# Minibinder substitutions against a DUF4272 domain-containing protein

Target, DUF4272 domain-containing protein from *Candidatus* Lokiarchaeota archaeon: MKKIPKKNELRFNIRNPQEVARRVKTLIGVFQSATGRKKEEVIKIFKDKGLWSEVSENEKNFLLSPEEDSRFIALQLGWRAEAVYILLWALNYFNFSELPKDETNLDKIKELLKADDFYSKIDSDNVQLRDPEEIRDMFERVYKINWELRDAQINDKELPAGYHPSIIYEWHYALEWVIKENEEWDYIAVDT

Binder, starting design and first parent sequence: MSEFEIYLISLQEEQEELKKQYHEAKKNGASEAIVQSLLKQLDDTITQVDKVEYHLKVQKANS

All structures and binding effects described here were computed, not measured, and would need experiments to confirm them.

## Around Gln76, Trp79 and Glu170 of the target

Step 1 was the substitution set asparagine in place of His23, asparagine in place of Gln48 and histidine in place of Lys51. Predicted standing against the parent sequence: about equal, so the parent was kept. His23, on the binder's first helix, had hydrogen-bonded to the backbone of target Ile154, and Asn23 held no lasting contact. On the second helix, Asn48 stayed against target Gln76. His51 kept Gln76 and Trp79 but gave up Lys51's salt bridge with target Glu170. Retained contacts at Gln76 may have offset the losses, though the set cannot show which change mattered.

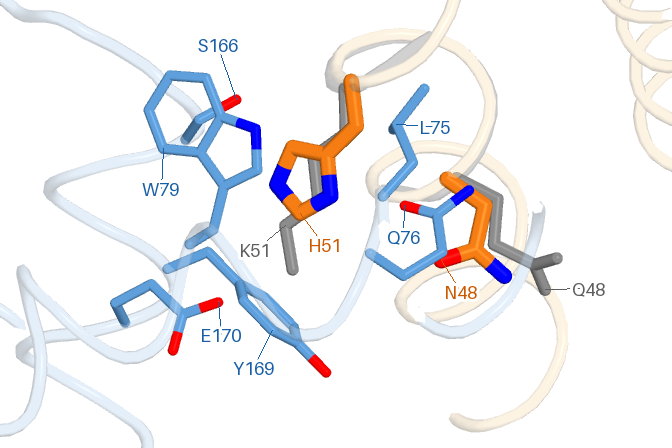
Binder Lys51 and Gln48 (gray) and their replacements histidine and asparagine (orange), with target Leu75, Gln76, Trp79, Ser166, Tyr169 and Glu170 in blue. The close-ups each come from a single predicted structure, whose polar contacts are dashed; the discussion ignores those that don't recur across predictions.

Step 2 put tryptophan in place of Glu3, valine in place of His23 and tryptophan in place of Lys51. According to the structural model, this set greatly decreased binding to the target, and the parent sequence stood. In the parent, Glu3 formed a salt bridge with target Arg71, His23 bonded to the Ile154 backbone, and Lys51 paired with Glu170. None of the three new side chains could be placed reliably, so there were no new contacts to interpret. All three replacements lacked the charge or polarity behind those interactions, which probably contributed.

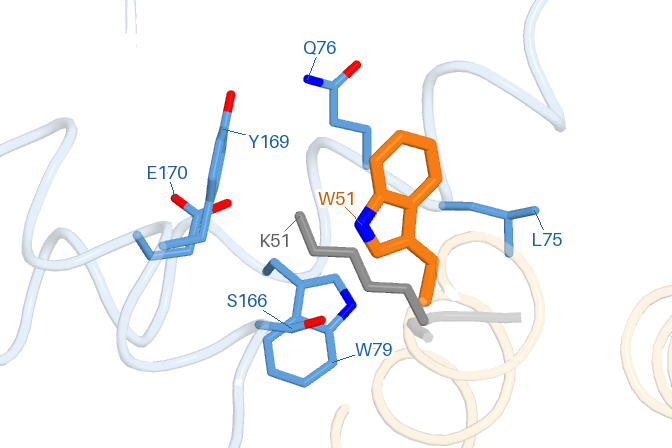
Tryptophan in place of binder Lys51, shown with target Leu75, Gln76, Trp79, Ser166, Tyr169 and Glu170.

## Position 50 and the two ends of the helices

Step 3 was a single substitution, phenylalanine in place of Asp50. With it, the binder was expected to bind about as tightly as before, and it was not carried forward. Asp50, on the second helix, had made a salt bridge with target Arg150 and a hydrogen bond to target Gln153. Phe50 lost both and lay against target Leu159 and Pro165 instead. New nonpolar contact probably made up for the lost polar pair.

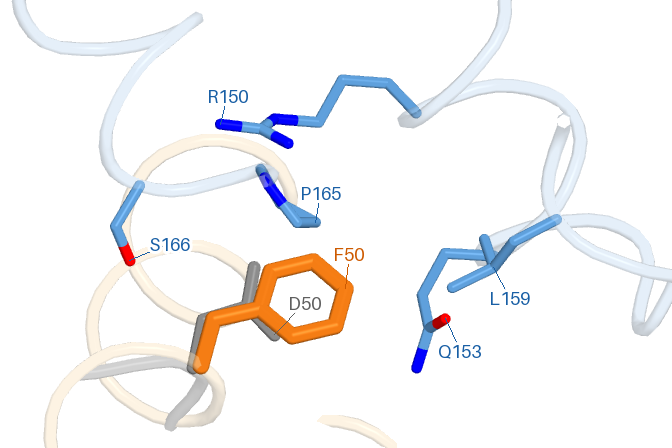
Phenylalanine in place of binder Asp50, with target Arg150, Gln153, Leu159, Pro165 and Ser166.

Step 4 combined lysine in place of Glu3, glutamate in place of Lys40 and asparagine in place of Asp44. Together they appeared, in the prediction, to have almost no effect on binding, and the parent sequence was unchanged. Near the start of the first helix, Lys3 replaced a salt bridge with target Arg71 by a meeting of two positive charges, although it still lay against target Phe72. Positions 40 and 44 had little contact before or after. A penalty might have been expected at Arg71, and the contacts do not explain why none appeared.

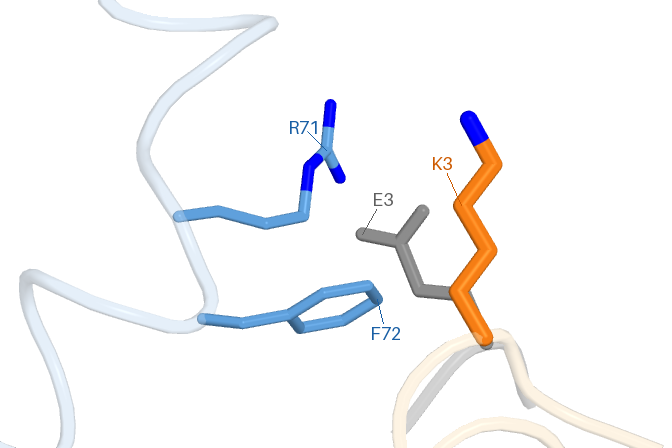
Lysine in place of binder Glu3, beside target Arg71 and Phe72.

Step 5 paired glutamate in place of Gln36 with leucine in place of Tyr54. Applied to the parent sequence, the pair was predicted to disfavor binding, and it was dropped. Position 36 had no lasting target contact in either version. Tyr54, near the end of the second helix, had touched target Trp79 and Glu103 and hydrogen-bonded to Glu103. Leu54 kept Trp79, moved to target His164 and could not make that hydrogen bond. Its loss may have counted, but the two substitutions were not separated.

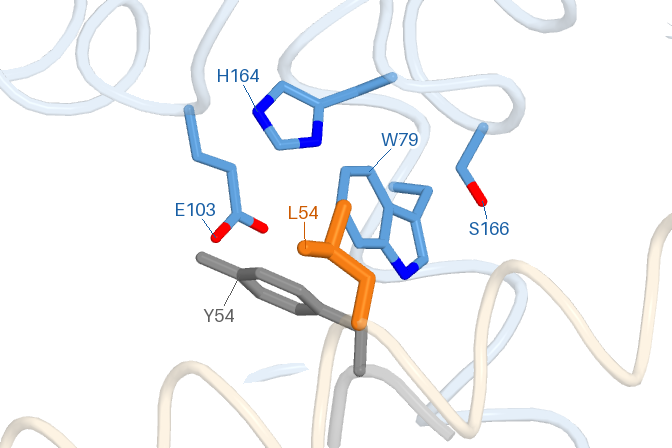
Leucine in place of binder Tyr54, with target Trp79, Glu103, His164 and Ser166.

Step 6 returned to position 50 with glycine in place of Asp50. Predicted standing against the parent sequence: about equal, and the parent was retained. Gly50 has no side chain to reach target Arg150 or Gln153, and it only grazed target Ser166. Nearby, binder Tyr54 exchanged its hydrogen bond to target Glu103 for one to target Asp107. As with phenylalanine, losing the charged contacts carried no clear predicted cost, which suggests that they added little on balance.

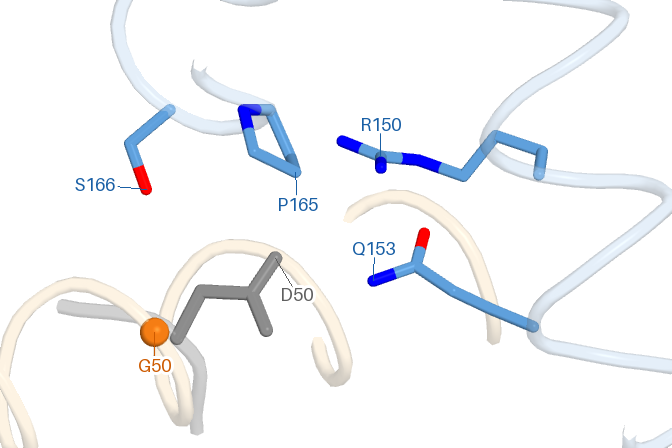
Glycine in place of binder Asp50, with target Arg150, Gln153, Pro165 and Ser166.

## From Arg150 to Ile154 of the target

Step 7 placed arginine in place of Leu42. According to the structural model, this decreased binding to the target, so Leu42 remained. Leu42, early in the second helix, lay against target Ile154. Arg42 still touched that residue, but nearby contacts were disturbed: binder Lys19 and His23 lost their hold on Ile154, and binder Asp43 lost its salt bridge with target Arg150. A likely reason is that a charged side chain suits nonpolar Ile154 less well than leucine does.

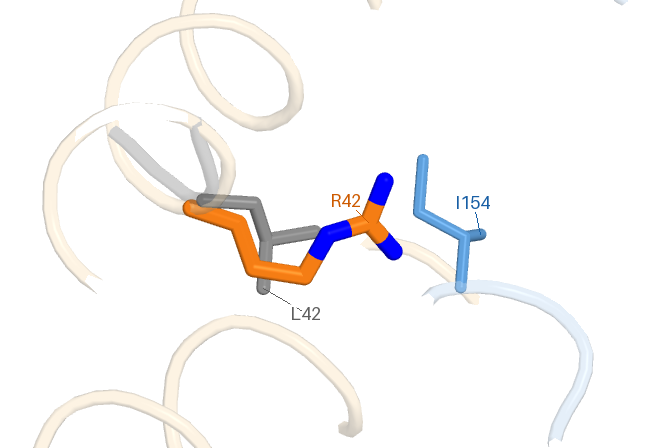
Arginine in place of binder Leu42, beside target Ile154.

Step 8 brought together leucine in place of Lys40, histidine in place of Asp50 and arginine in place of Lys51. With this set, the binder was expected to bind about as tightly as the parent sequence, which was kept. Leu40 remained at the margin. His50 gave up both of Asp50's polar contacts and came only lightly near target Gln153. Arg51 preserved the salt bridge with target Glu170 and added hydrogen bonds to target Ser166. Like lysine, arginine is long and positively charged, which probably let it fill the same role.

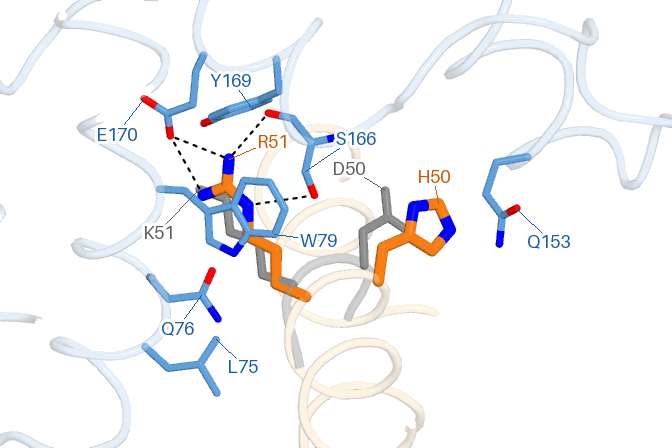
Arginine in place of binder Lys51 and histidine in place of Asp50, with target Leu75, Gln76, Trp79, Gln153, Ser166, Tyr169 and Glu170.

Step 9 joined leucine in place of Ile46 with valine in place of Asp50. The pair appeared, by prediction, to have almost no effect on binding, and neither change was carried forward. Ile46, in the middle of the second helix, had rested against target Arg150 and Gln153. Leu46 kept Gln153 and reached target Leu149 and Pro165, while Val50 also met Pro165. Binder Asp43 lost its salt bridge with Arg150. The added nonpolar contact may have balanced the lost polar ones.

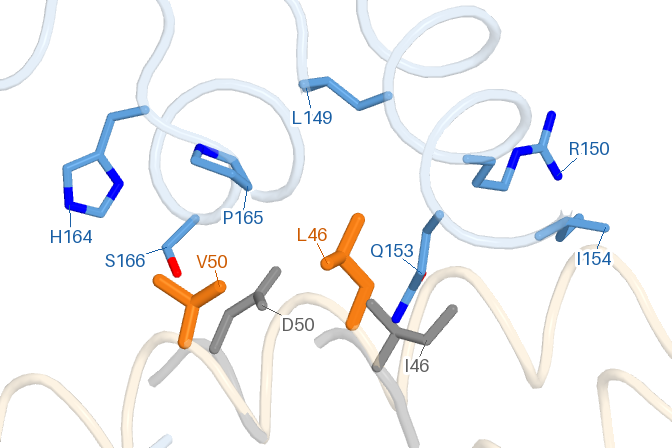
Leucine in place of binder Ile46 and valine in place of Asp50, with target Leu149, Arg150, Gln153, Ile154, His164, Pro165 and Ser166.

Step 10 tested asparagine in place of Asp43 alone. Applied to the parent sequence, it was predicted to favor binding, and Asn43 became part of the new parent. Asp43, on the second helix, had formed a salt bridge with target Arg150. Asn43 gave that up and made only light contact with Arg150, Ile154 and Asp191. On paper this looks like a loss. One possible reason for the gain is that neutral asparagine removed a negative charge from the neighborhood of target Asp191.

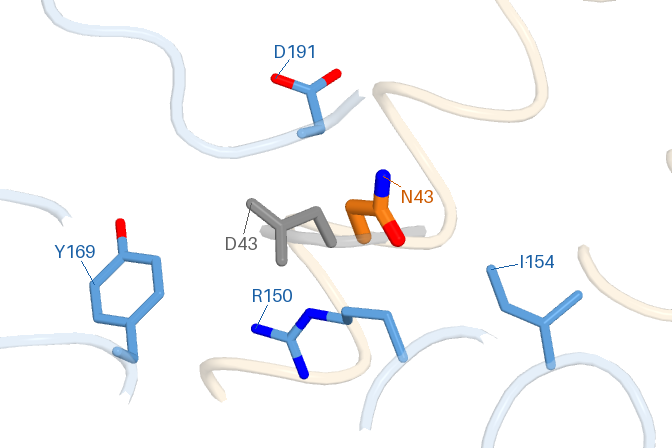
Asparagine in place of binder Asp43, with target Arg150, Ile154, Tyr169 and Asp191.

## Arg71 and Phe72, with Tyr169 and Glu170

Step 11 combined isoleucine in place of Glu3, tyrosine in place of Thr47 and glutamate in place of Lys51. Predicted standing against the parent sequence: far below it, so the parent stayed. Ile3 kept target Phe72 but lost the salt bridge with target Arg71. Tyr47 retained Thr47's hydrogen bond to target Arg150 and gained another to target Asn146. Glu51 put a negative charge close to target Glu170, where Lys51 had formed a salt bridge. That repulsion is a plausible contributor, but the set does not isolate it.

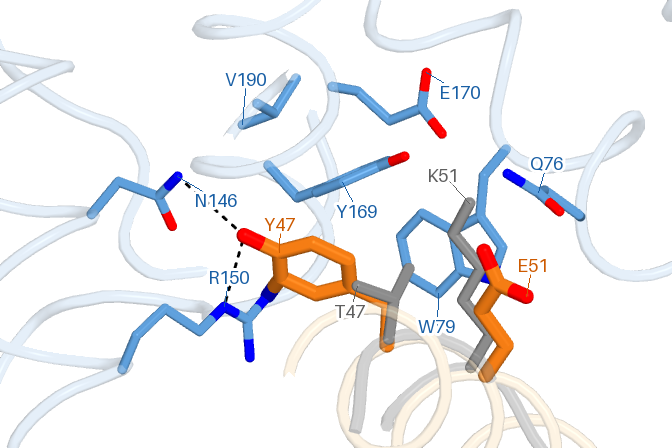
Glutamate in place of binder Lys51 and tyrosine in place of Thr47, with target Gln76, Trp79, Asn146, Arg150, Tyr169, Glu170 and Val190.

Step 12 introduced proline in place of Glu3, leucine in place of Tyr7 and alanine in place of Lys51. According to the structural model, the set greatly decreased binding to the target, and none of it was kept. In the parent sequence, Glu3 paired with target Arg71, Tyr7 lay against target Phe72, and Lys51 paired with target Glu170. The model gave no dependable position for any of the replacements. Neither proline nor alanine can supply the lost charge, which may be part of the reason.

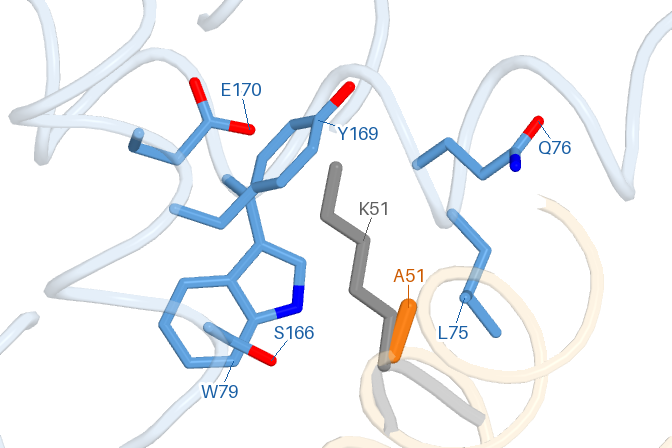
Alanine in place of binder Lys51, with target Leu75, Gln76, Trp79, Ser166, Tyr169 and Glu170.

Step 13 paired aspartate in place of Glu3 with histidine in place of Tyr7. With both, the binder was expected to bind more tightly, and both passed into the parent sequence. Asp3 kept the salt bridge with target Arg71 and the contact with target Phe72. His7, one helical turn further along, still lay against Phe72. The same interactions were therefore present before and after. The pair preserved a negative charge and an aromatic ring, but the contacts do not explain the gain or show which substitution brought it.

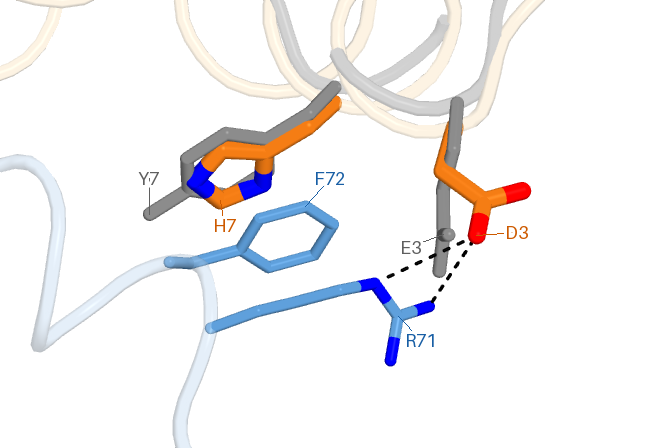
Aspartate in place of binder Glu3 and histidine in place of Tyr7, beside target Arg71 and Phe72.

## Both ends of the interface

Step 14 put methionine in place of Phe4 and asparagine in place of Asp50. Together they appeared, in the prediction, to have almost no effect on binding, and the parent sequence was left alone. Phe4, on the first helix, had touched target Arg71, Phe72 and Leu75, and Met4 kept the latter two. Asn50 lost the salt bridge with target Arg150 but kept the hydrogen bond to target Gln153. Both replacements preserved much of the original character, nonpolar at 4 and polar at 50, which fits the small change.

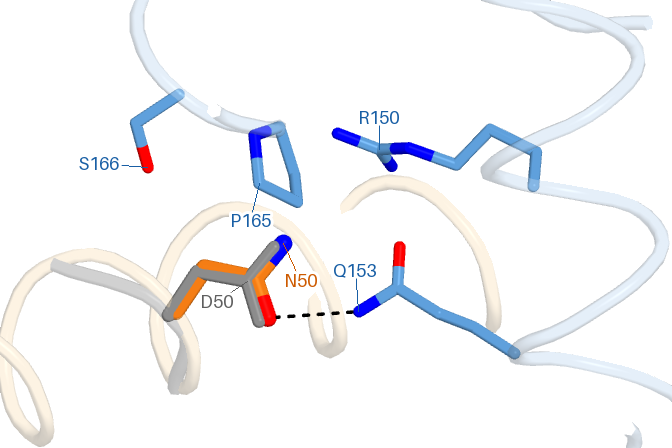
Asparagine in place of binder Asp50, with target Arg150, Gln153, Pro165 and Ser166.

Step 15 examined histidine in place of Thr47 by itself. Applied to the parent sequence, it was predicted to disfavor binding, so Thr47 remained. Thr47, on the second helix, had hydrogen-bonded to target Arg150 while resting against target Tyr169. His47 kept Tyr169 but lost the bond to Arg150. Loss of that polar contact is the likeliest reason the contacts offer.

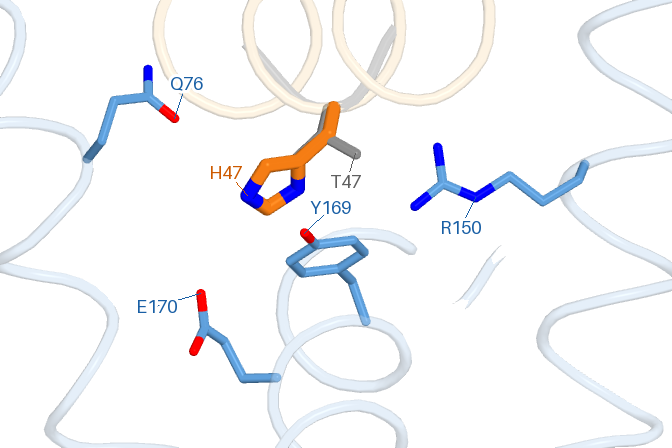
Histidine in place of binder Thr47, with target Gln76, Arg150, Tyr169 and Glu170.

Step 16 set methionine in place of His7 and glycine in place of Lys51. Predicted standing against the parent sequence: far below it, and the parent was kept. Met7 still lay against target Phe72. Gly51 only brushed target Leu75, Gln76, Trp79 and Ser166, and the salt bridge with target Glu170 was gone. Losing Lys51's long, charged side chain probably contributed, although the change at position 7 came with it.

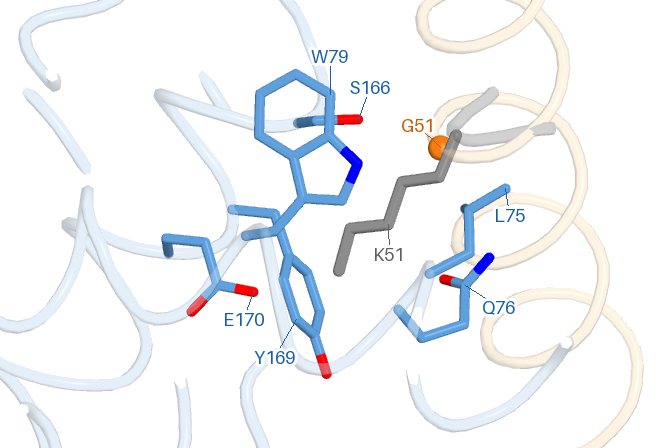
Glycine in place of binder Lys51, with target Leu75, Gln76, Trp79, Ser166, Tyr169 and Glu170.

Step 17 combined methionine in place of Phe4, asparagine in place of Asp50 and alanine in place of Tyr54. According to the structural model, the set increased binding to the target, and all three entered the parent sequence. Met4 and Asn50 behaved as they had in step 14, where the two alone made little difference. The gain therefore appears to depend on Ala54 in this setting. Tyr54 had touched target Trp79 and His164; Ala54 kept only Trp79. The backbone of binder Lys51 gained a hydrogen bond to Trp79, but the contacts do not settle why the smaller residue helped.

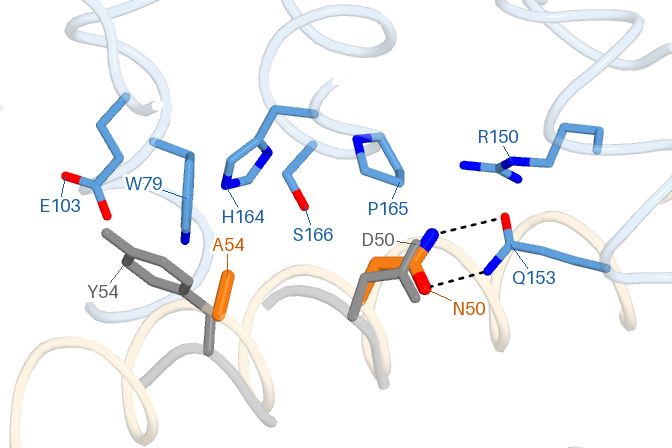
Asparagine in place of binder Asp50 and alanine in place of Tyr54, with target Trp79, Glu103, Arg150, Gln153, His164, Pro165 and Ser166.

## The resulting complex

The best design overall was the one from step 17, predicted to bind far better than the starting design. It carries Asp3, Met4, His7, Asn43, Asn50 and Ala54.

Binder, final design: MSDMEIHLISLQEEQEELKKQYHEAKKNGASEAIVQSLLKQLNDTITQVNKVEAHLKVQKANS

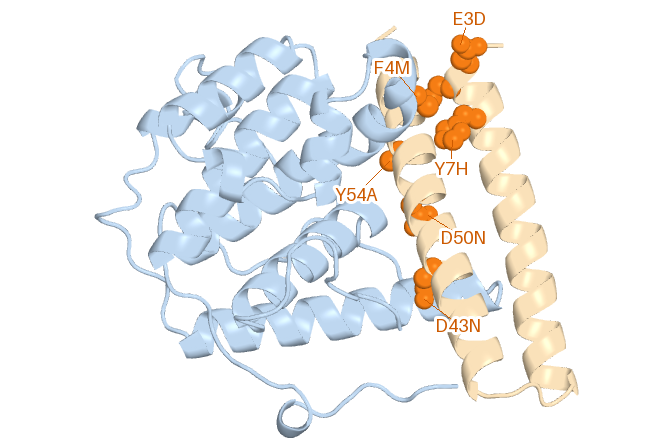
The whole final complex, with the target in pale blue, the binder in pale orange, and side chains that differ from the starting design as orange spheres.

## What this target wants from a binder

The predictions favor a long, positively charged side chain at binder position 51, facing target Glu170 with Gln76 and Trp79 alongside. Arginine and histidine appeared in sets that held level, whereas every set with tryptophan, glutamate, alanine or glycine there fell far behind. Other positions changed each time, so the pattern is consistent rather than proven.

At position 42, they favor leucine against target Ile154 and argue against arginine. At position 47, threonine, which bonds to target Arg150 and rests on Tyr169, was preferred to histidine. Tyrosine there was tried only within a poor set and remains unresolved.

Near target Arg71 and Phe72, aspartate at position 3 and histidine at position 7 were favored as a pair. A negative charge at position 3 makes sense beside Arg71, yet a set with lysine there held level, so the requirement is not strict. Phenylalanine and methionine both seemed acceptable at position 4.

Position 50 was tolerant: very different side chains gave similar predictions, so its salt bridge with Arg150 deserves little weight. Asparagine was favored over aspartate at position 43, even at the cost of another salt bridge with Arg150. At position 54, alanine looked useful in the final setting, while leucine came with a weaker prediction. The broader caution is to avoid losing the positive charge near Glu170 or placing charge against Ile154, and not to judge a substitution by its number of contacts alone.